Side-chain edits to a nanobody against a DUF1425 protein

A phenylalanine on a beta strand, its large ring set beside a glycine with no side chain at all, was the most distinctive residue of the site. It belonged to the target, a DUF1425 domain-containing protein from Acidobacteriota.

Target sequence: MQFQKAAALFLLLIALAGCRSRYIATTITNDTASPVSVVQVDYPSASFGTQSLAPGQTFSYRFKIQGSGLVKMTWLTADRKEMHANGPTLSEGQEGQLAIHLRANADPTFAFTSINGR

Starting nanobody (VHH) sequence: EVQLVESGGGLVQPGGSLRLSCAASGFDFSDGFSIGWVRRAPGKGEELVARISLYSGRTSYADSVKGRFTISADISKNTAYLQMNSLRVEDTAVYYCAKVRYWPNLGRVFILRWGQGTLVTVSS

All structures and effects on binding were computed, not measured, and reflect a prediction model's assessment of the interface. Each trial made one edit to the parent, the best design up to that point, and was compared with it. Numbering is sequential along each chain and follows no antibody scheme.

The first trial changed arginine 58 to tyrosine in CDR2 and was computed to be unfavorable. The arginine had rested against target Ser45 and hydrogen-bonded to its backbone. The variant could not be placed reliably, so loss of that bond was only a possible cause.

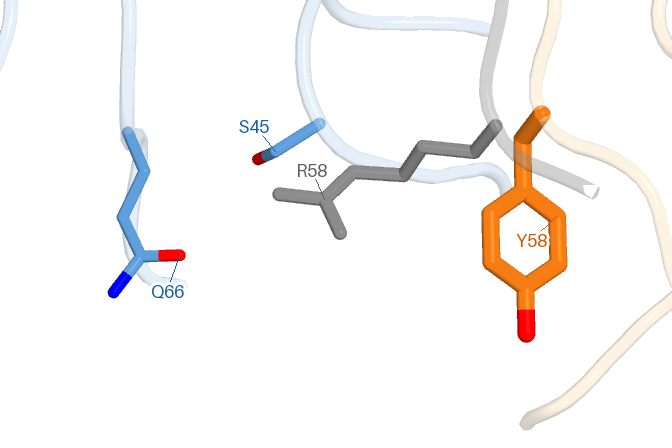
Arginine 58 to tyrosine, with the old side chain in gray, the new one in orange, and target Ser45 and Gln66 in blue. The close-ups each come from a single predicted structure, whose polar contacts are dashed; some don't hold up in repeat predictions, and the text doesn't count them.

For tyrosine 55 to phenylalanine, also in CDR2, the predicted effect was negative. The tyrosine had lain against target Asp42, Tyr43, Pro44 and Lys72 and hydrogen-bonded to the backbone of Leu70. No dependable structure emerged, but phenylalanine lacks only the hydroxyl, which suggested that this group mattered.

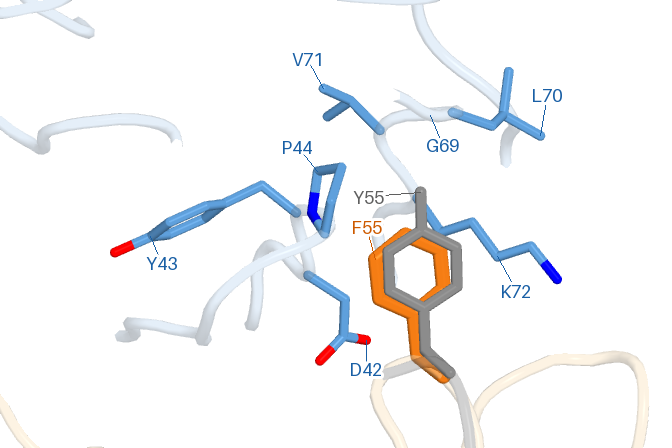
Tyrosine 55 to phenylalanine, with target Asp42, Tyr43, Pro44, Leu70 and Lys72.

In CDR1, glycine 32 to proline was favored by the calculation. Glycine had only grazed target Asp42 and Lys72, whereas proline sat against Lys72 and Thr74. The added surface, and perhaps a stiffer loop, apparently outweighed a lost salt bridge between binder Arg101 and target Glu82. This variant became the parent.

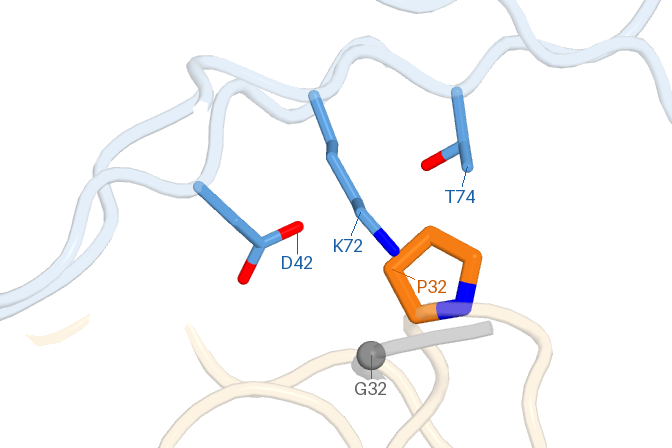
Glycine 32 to proline, with target Asp42, Lys72 and Thr74.

Changing serine 56 to aspartate in CDR2 underperformed in silico. The serine had just brushed target Pro44. With the variant's placement uncertain, the contacts did not explain the result.

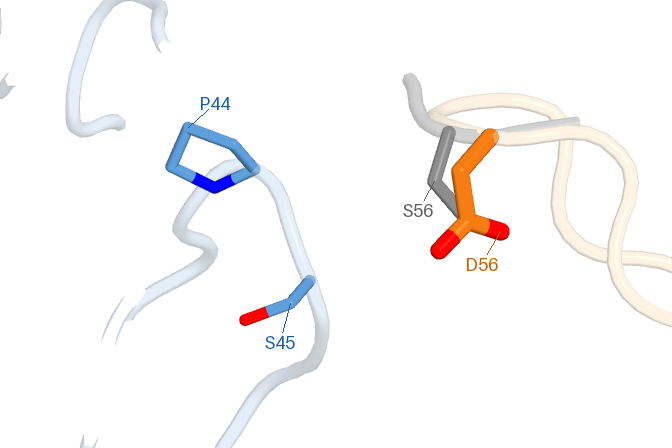
Serine 56 to aspartate, with target Pro44 and Ser45.

Tyrosine 55 to histidine was computed to be strongly unfavorable. The complex was not modelled with confidence, but the smaller, more polar ring probably could neither cover the target patch around Tyr43 and Lys72 nor reach the Leu70 backbone.

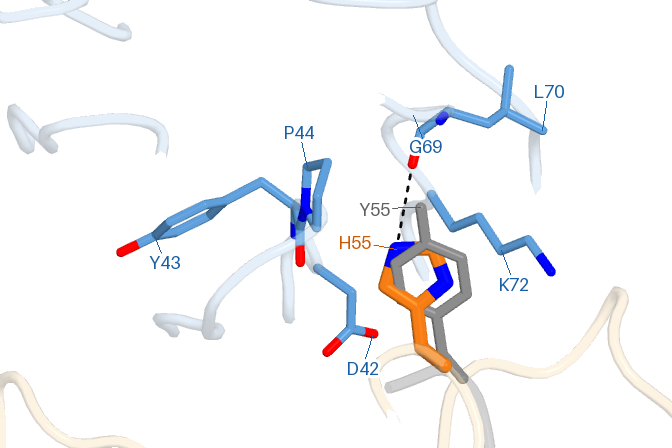
Tyrosine 55 to histidine, with target Asp42, Tyr43, Pro44, Leu70 and Lys72.

In CDR3, asparagine 105 to arginine was disfavored by the calculation. The asparagine had nestled against target Phe48 and Tyr61 while hydrogen-bonding to the Gly49 backbone. A long, charged side chain may have fitted poorly where a short amide had sat, though no reliable structure showed this.

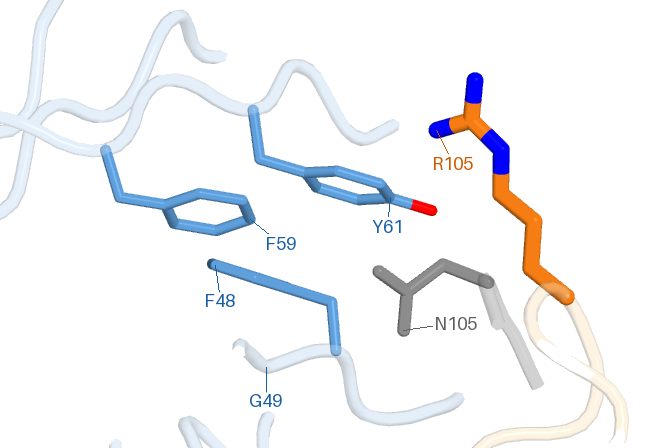
Asparagine 105 to arginine, with target Phe48, Gly49, Phe59 and Tyr61.

Tyrosine 55 to serine had a large negative predicted effect. The binding geometry was unresolved, but serine holds its hydroxyl close to the backbone and has no ring. It presumably gave up both the packing and the bond to target Leu70.

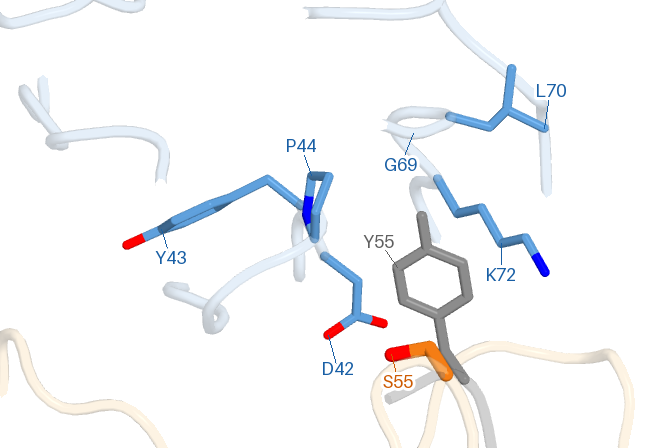
Tyrosine 55 to serine, with target Asp42, Tyr43, Pro44, Leu70 and Lys72.

Serine 56 to leucine was computed to be unfavorable. The light contact with target Pro44 gave way to no trustworthy arrangement. Since both a charged and a hydrophobic replacement had fallen short, the small size of serine may have been what counted.

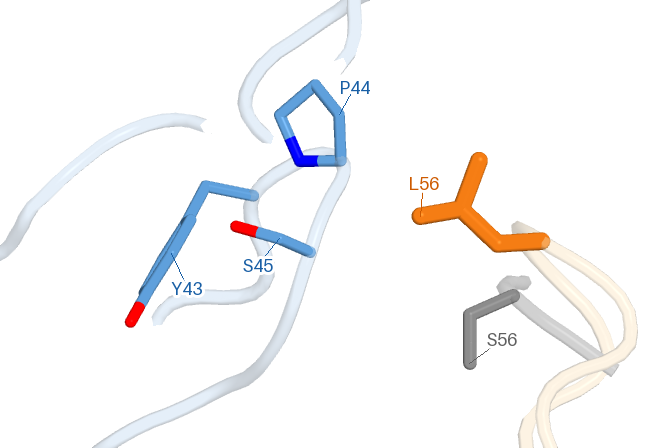
Serine 56 to leucine, with target Tyr43, Pro44 and Ser45.

Changing tryptophan 103 to proline in CDR3 outperformed the parent in silico by a wide margin. Tryptophan had spread over target Val38, Gln40 and Phe48 through Gln51, with a hydrogen bond to Gln40. Proline touched only Gln40, Phe48 and Gly49, and binder Tyr102 lost its backbone bond to target Ser47. However, binder Leu106 now settled onto target Gly49, Thr50 and Gln51, suggesting that removing the bulky ring let the loop fit the strand more closely. The edit was carried forward.

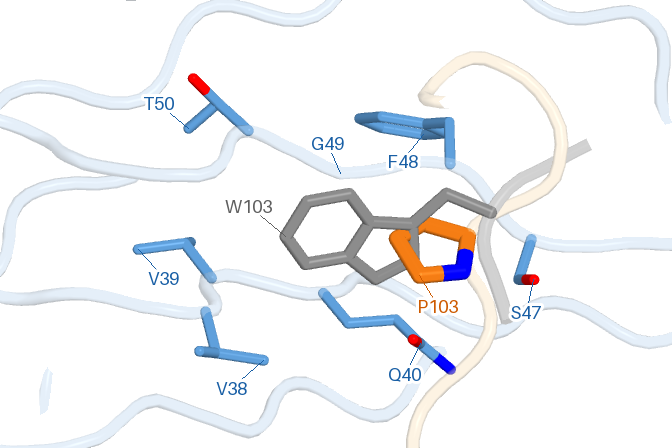
Tryptophan 103 to proline, with target Val38, Gln40, Phe48, Gly49 and Thr50.

For arginine 108 to glycine in CDR3, the predicted effect was negative. Arginine had hydrogen-bonded to target Gln51, while glycine made no lasting contact. Binder Pro104 also lost touch with target Ser47, as did binder Leu106 with target Gln51, so the arginine may have helped to steady the loop.

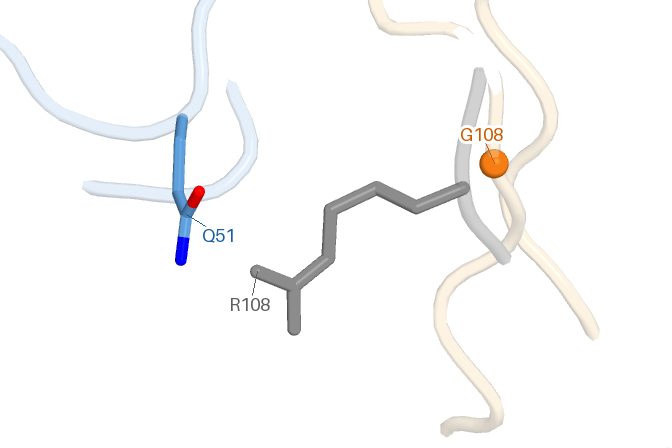
Arginine 108 to glycine, with target Gln51.

Proline 104 to alanine, in the same loop, was computed to be favorable. Proline had simply leaned on target Ser47, whereas alanine formed a backbone hydrogen bond to it, and binder Tyr102 regained its own. Unlike proline, alanine has a backbone NH to donate, which plausibly suited pairing with the target strand. Although binder Leu106 lost contact with target Gln51, this variant became the parent.

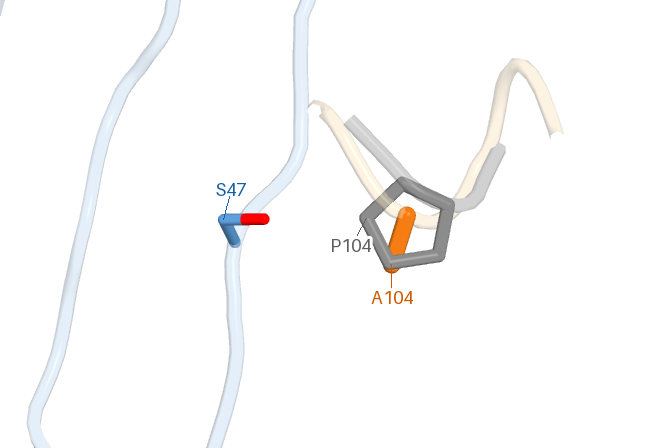
Proline 104 to alanine, with target Ser47.

Phenylalanine 110 to tyrosine in CDR3 was essentially neutral in the calculation. Either ring lay against target Val38 and Gln51, and the added hydroxyl found no bonding partner on the target. The parent kept its phenylalanine.

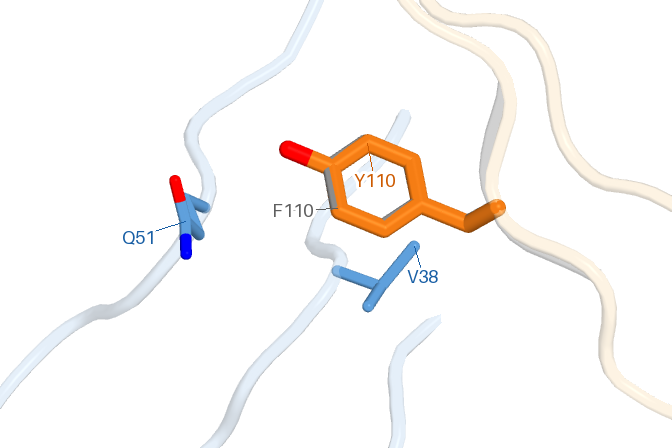
Phenylalanine 110 to tyrosine, with target Val38 and Gln51.

Tyrosine 102 to leucine in CDR3 underperformed in silico. Its backbone bonds to target Gln40 and Ser47 survived, leaving no local explanation. Farther away, binder Tyr55 gained contact with target Pro44 and binder Ser30 lost a hydrogen bond to target His84, possibly reflecting a shift in how the nanobody sat.

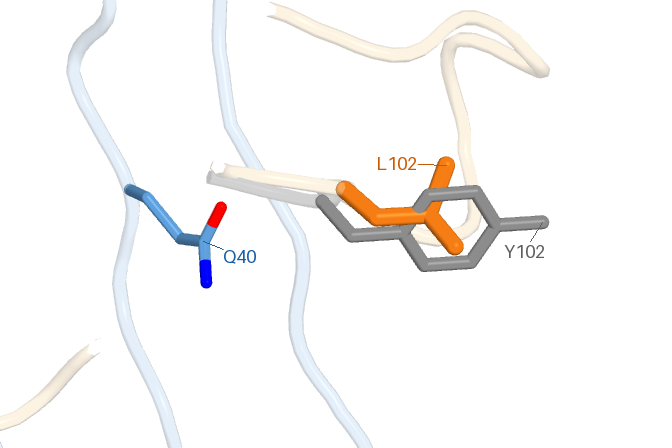
Tyrosine 102 to leucine, with target Gln40.

Asparagine 105 to aspartate was heavily disfavored by the calculation. The contacts with target Phe48, Tyr61 and the Gly49 backbone all persisted and so did not account for the drop. One possible reason was the cost of shielding a charge from water beside aromatic rings, which would fit the arginine result too.

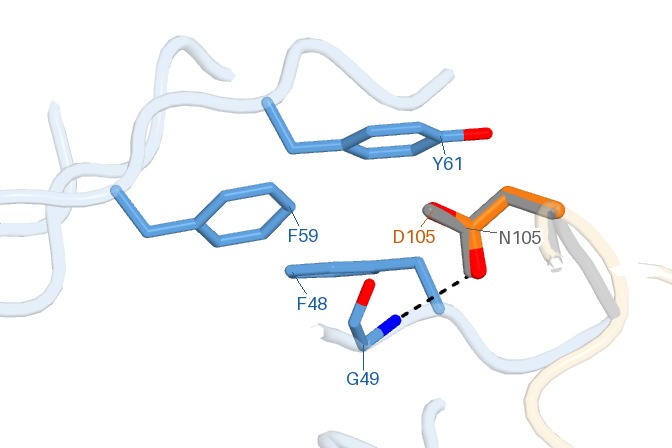
Asparagine 105 to aspartate, with target Phe48, Gly49, Phe59 and Tyr61.

Proline 103 to valine had a negative predicted effect. Valine kept the contact with target Gly49 but lost Gln40 and Phe48. Binder Ala104 also lost its bond to target Ser47, and binder Leu106 traded target Gly49 for Gln51. Contacts gained by binder Ser30 with target Lys72 and by binder Tyr55 with target Pro44 did not compensate. Proline therefore seemed to offer a particular backbone shape as well as compactness.

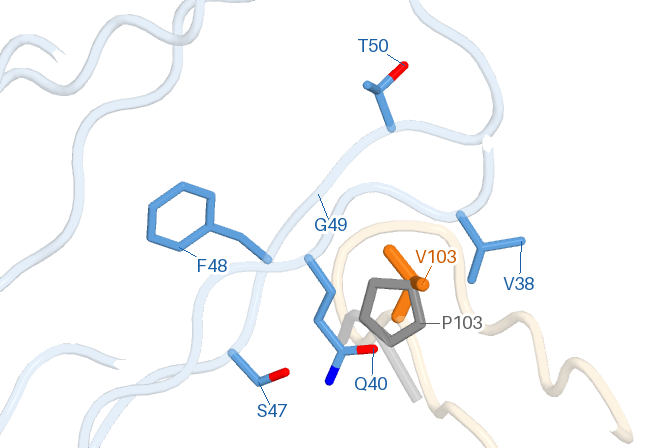
Proline 103 to valine, with target Gln40, Ser47, Phe48 and Gly49.

Phenylalanine 110 to methionine underperformed badly in silico. Methionine still reached target Val38 and Gln51, but binder Asp31 lost its packing against target His84, as did binder Arg58 against target Ser45. The backbone bond from binder Tyr102 to target Ser47 also disappeared. A rigid ring may have supported the wider interface in a way that a flexible chain could not.

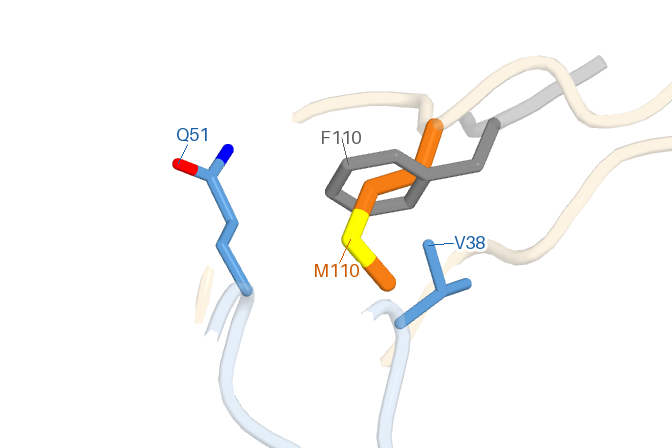
Phenylalanine 110 to methionine, with target Val38 and Gln51.

The best design of the series combined glycine 32 to proline, tryptophan 103 to proline and proline 104 to alanine. It far outperformed the starting nanobody in silico, and its interface was predicted with confidence.

Final sequence: EVQLVESGGGLVQPGGSLRLSCAASGFDFSDPFSIGWVRRAPGKGEELVARISLYSGRTSYADSVKGRFTISADISKNTAYLQMNSLRVEDTAVYYCAKVRYPANLGRVFILRWGQGTLVTVSS

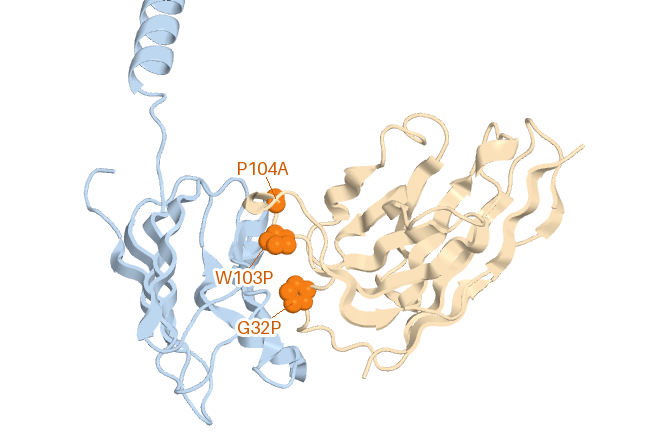
The whole final complex, with the target in pale blue, the binder in pale orange and the side chains that differ from the start as orange spheres.

Overall, the predictions favored a CDR3 shaped to follow the target strand from Ser47 to Thr50. On the binder, that meant proline at 103, alanine at 104 with its backbone free to hydrogen-bond, tyrosine over leucine at 102 and a neutral amide at 105. They also favored arginine at 108 to reach target Gln51 and an aromatic ring at 110 against target Val38. In the other binder loops, the preferred residues were proline at 32 against target Lys72 and Thr74, tyrosine with both ring and hydroxyl at 55, a small serine at 56, and arginine at 58 for the backbone of target Ser45. The largest predicted penalties, and so the binder changes most worth avoiding, came from a smaller polar residue at 55, a bulky tryptophan at 103, a negative charge at 105 and loss of the ring at 110.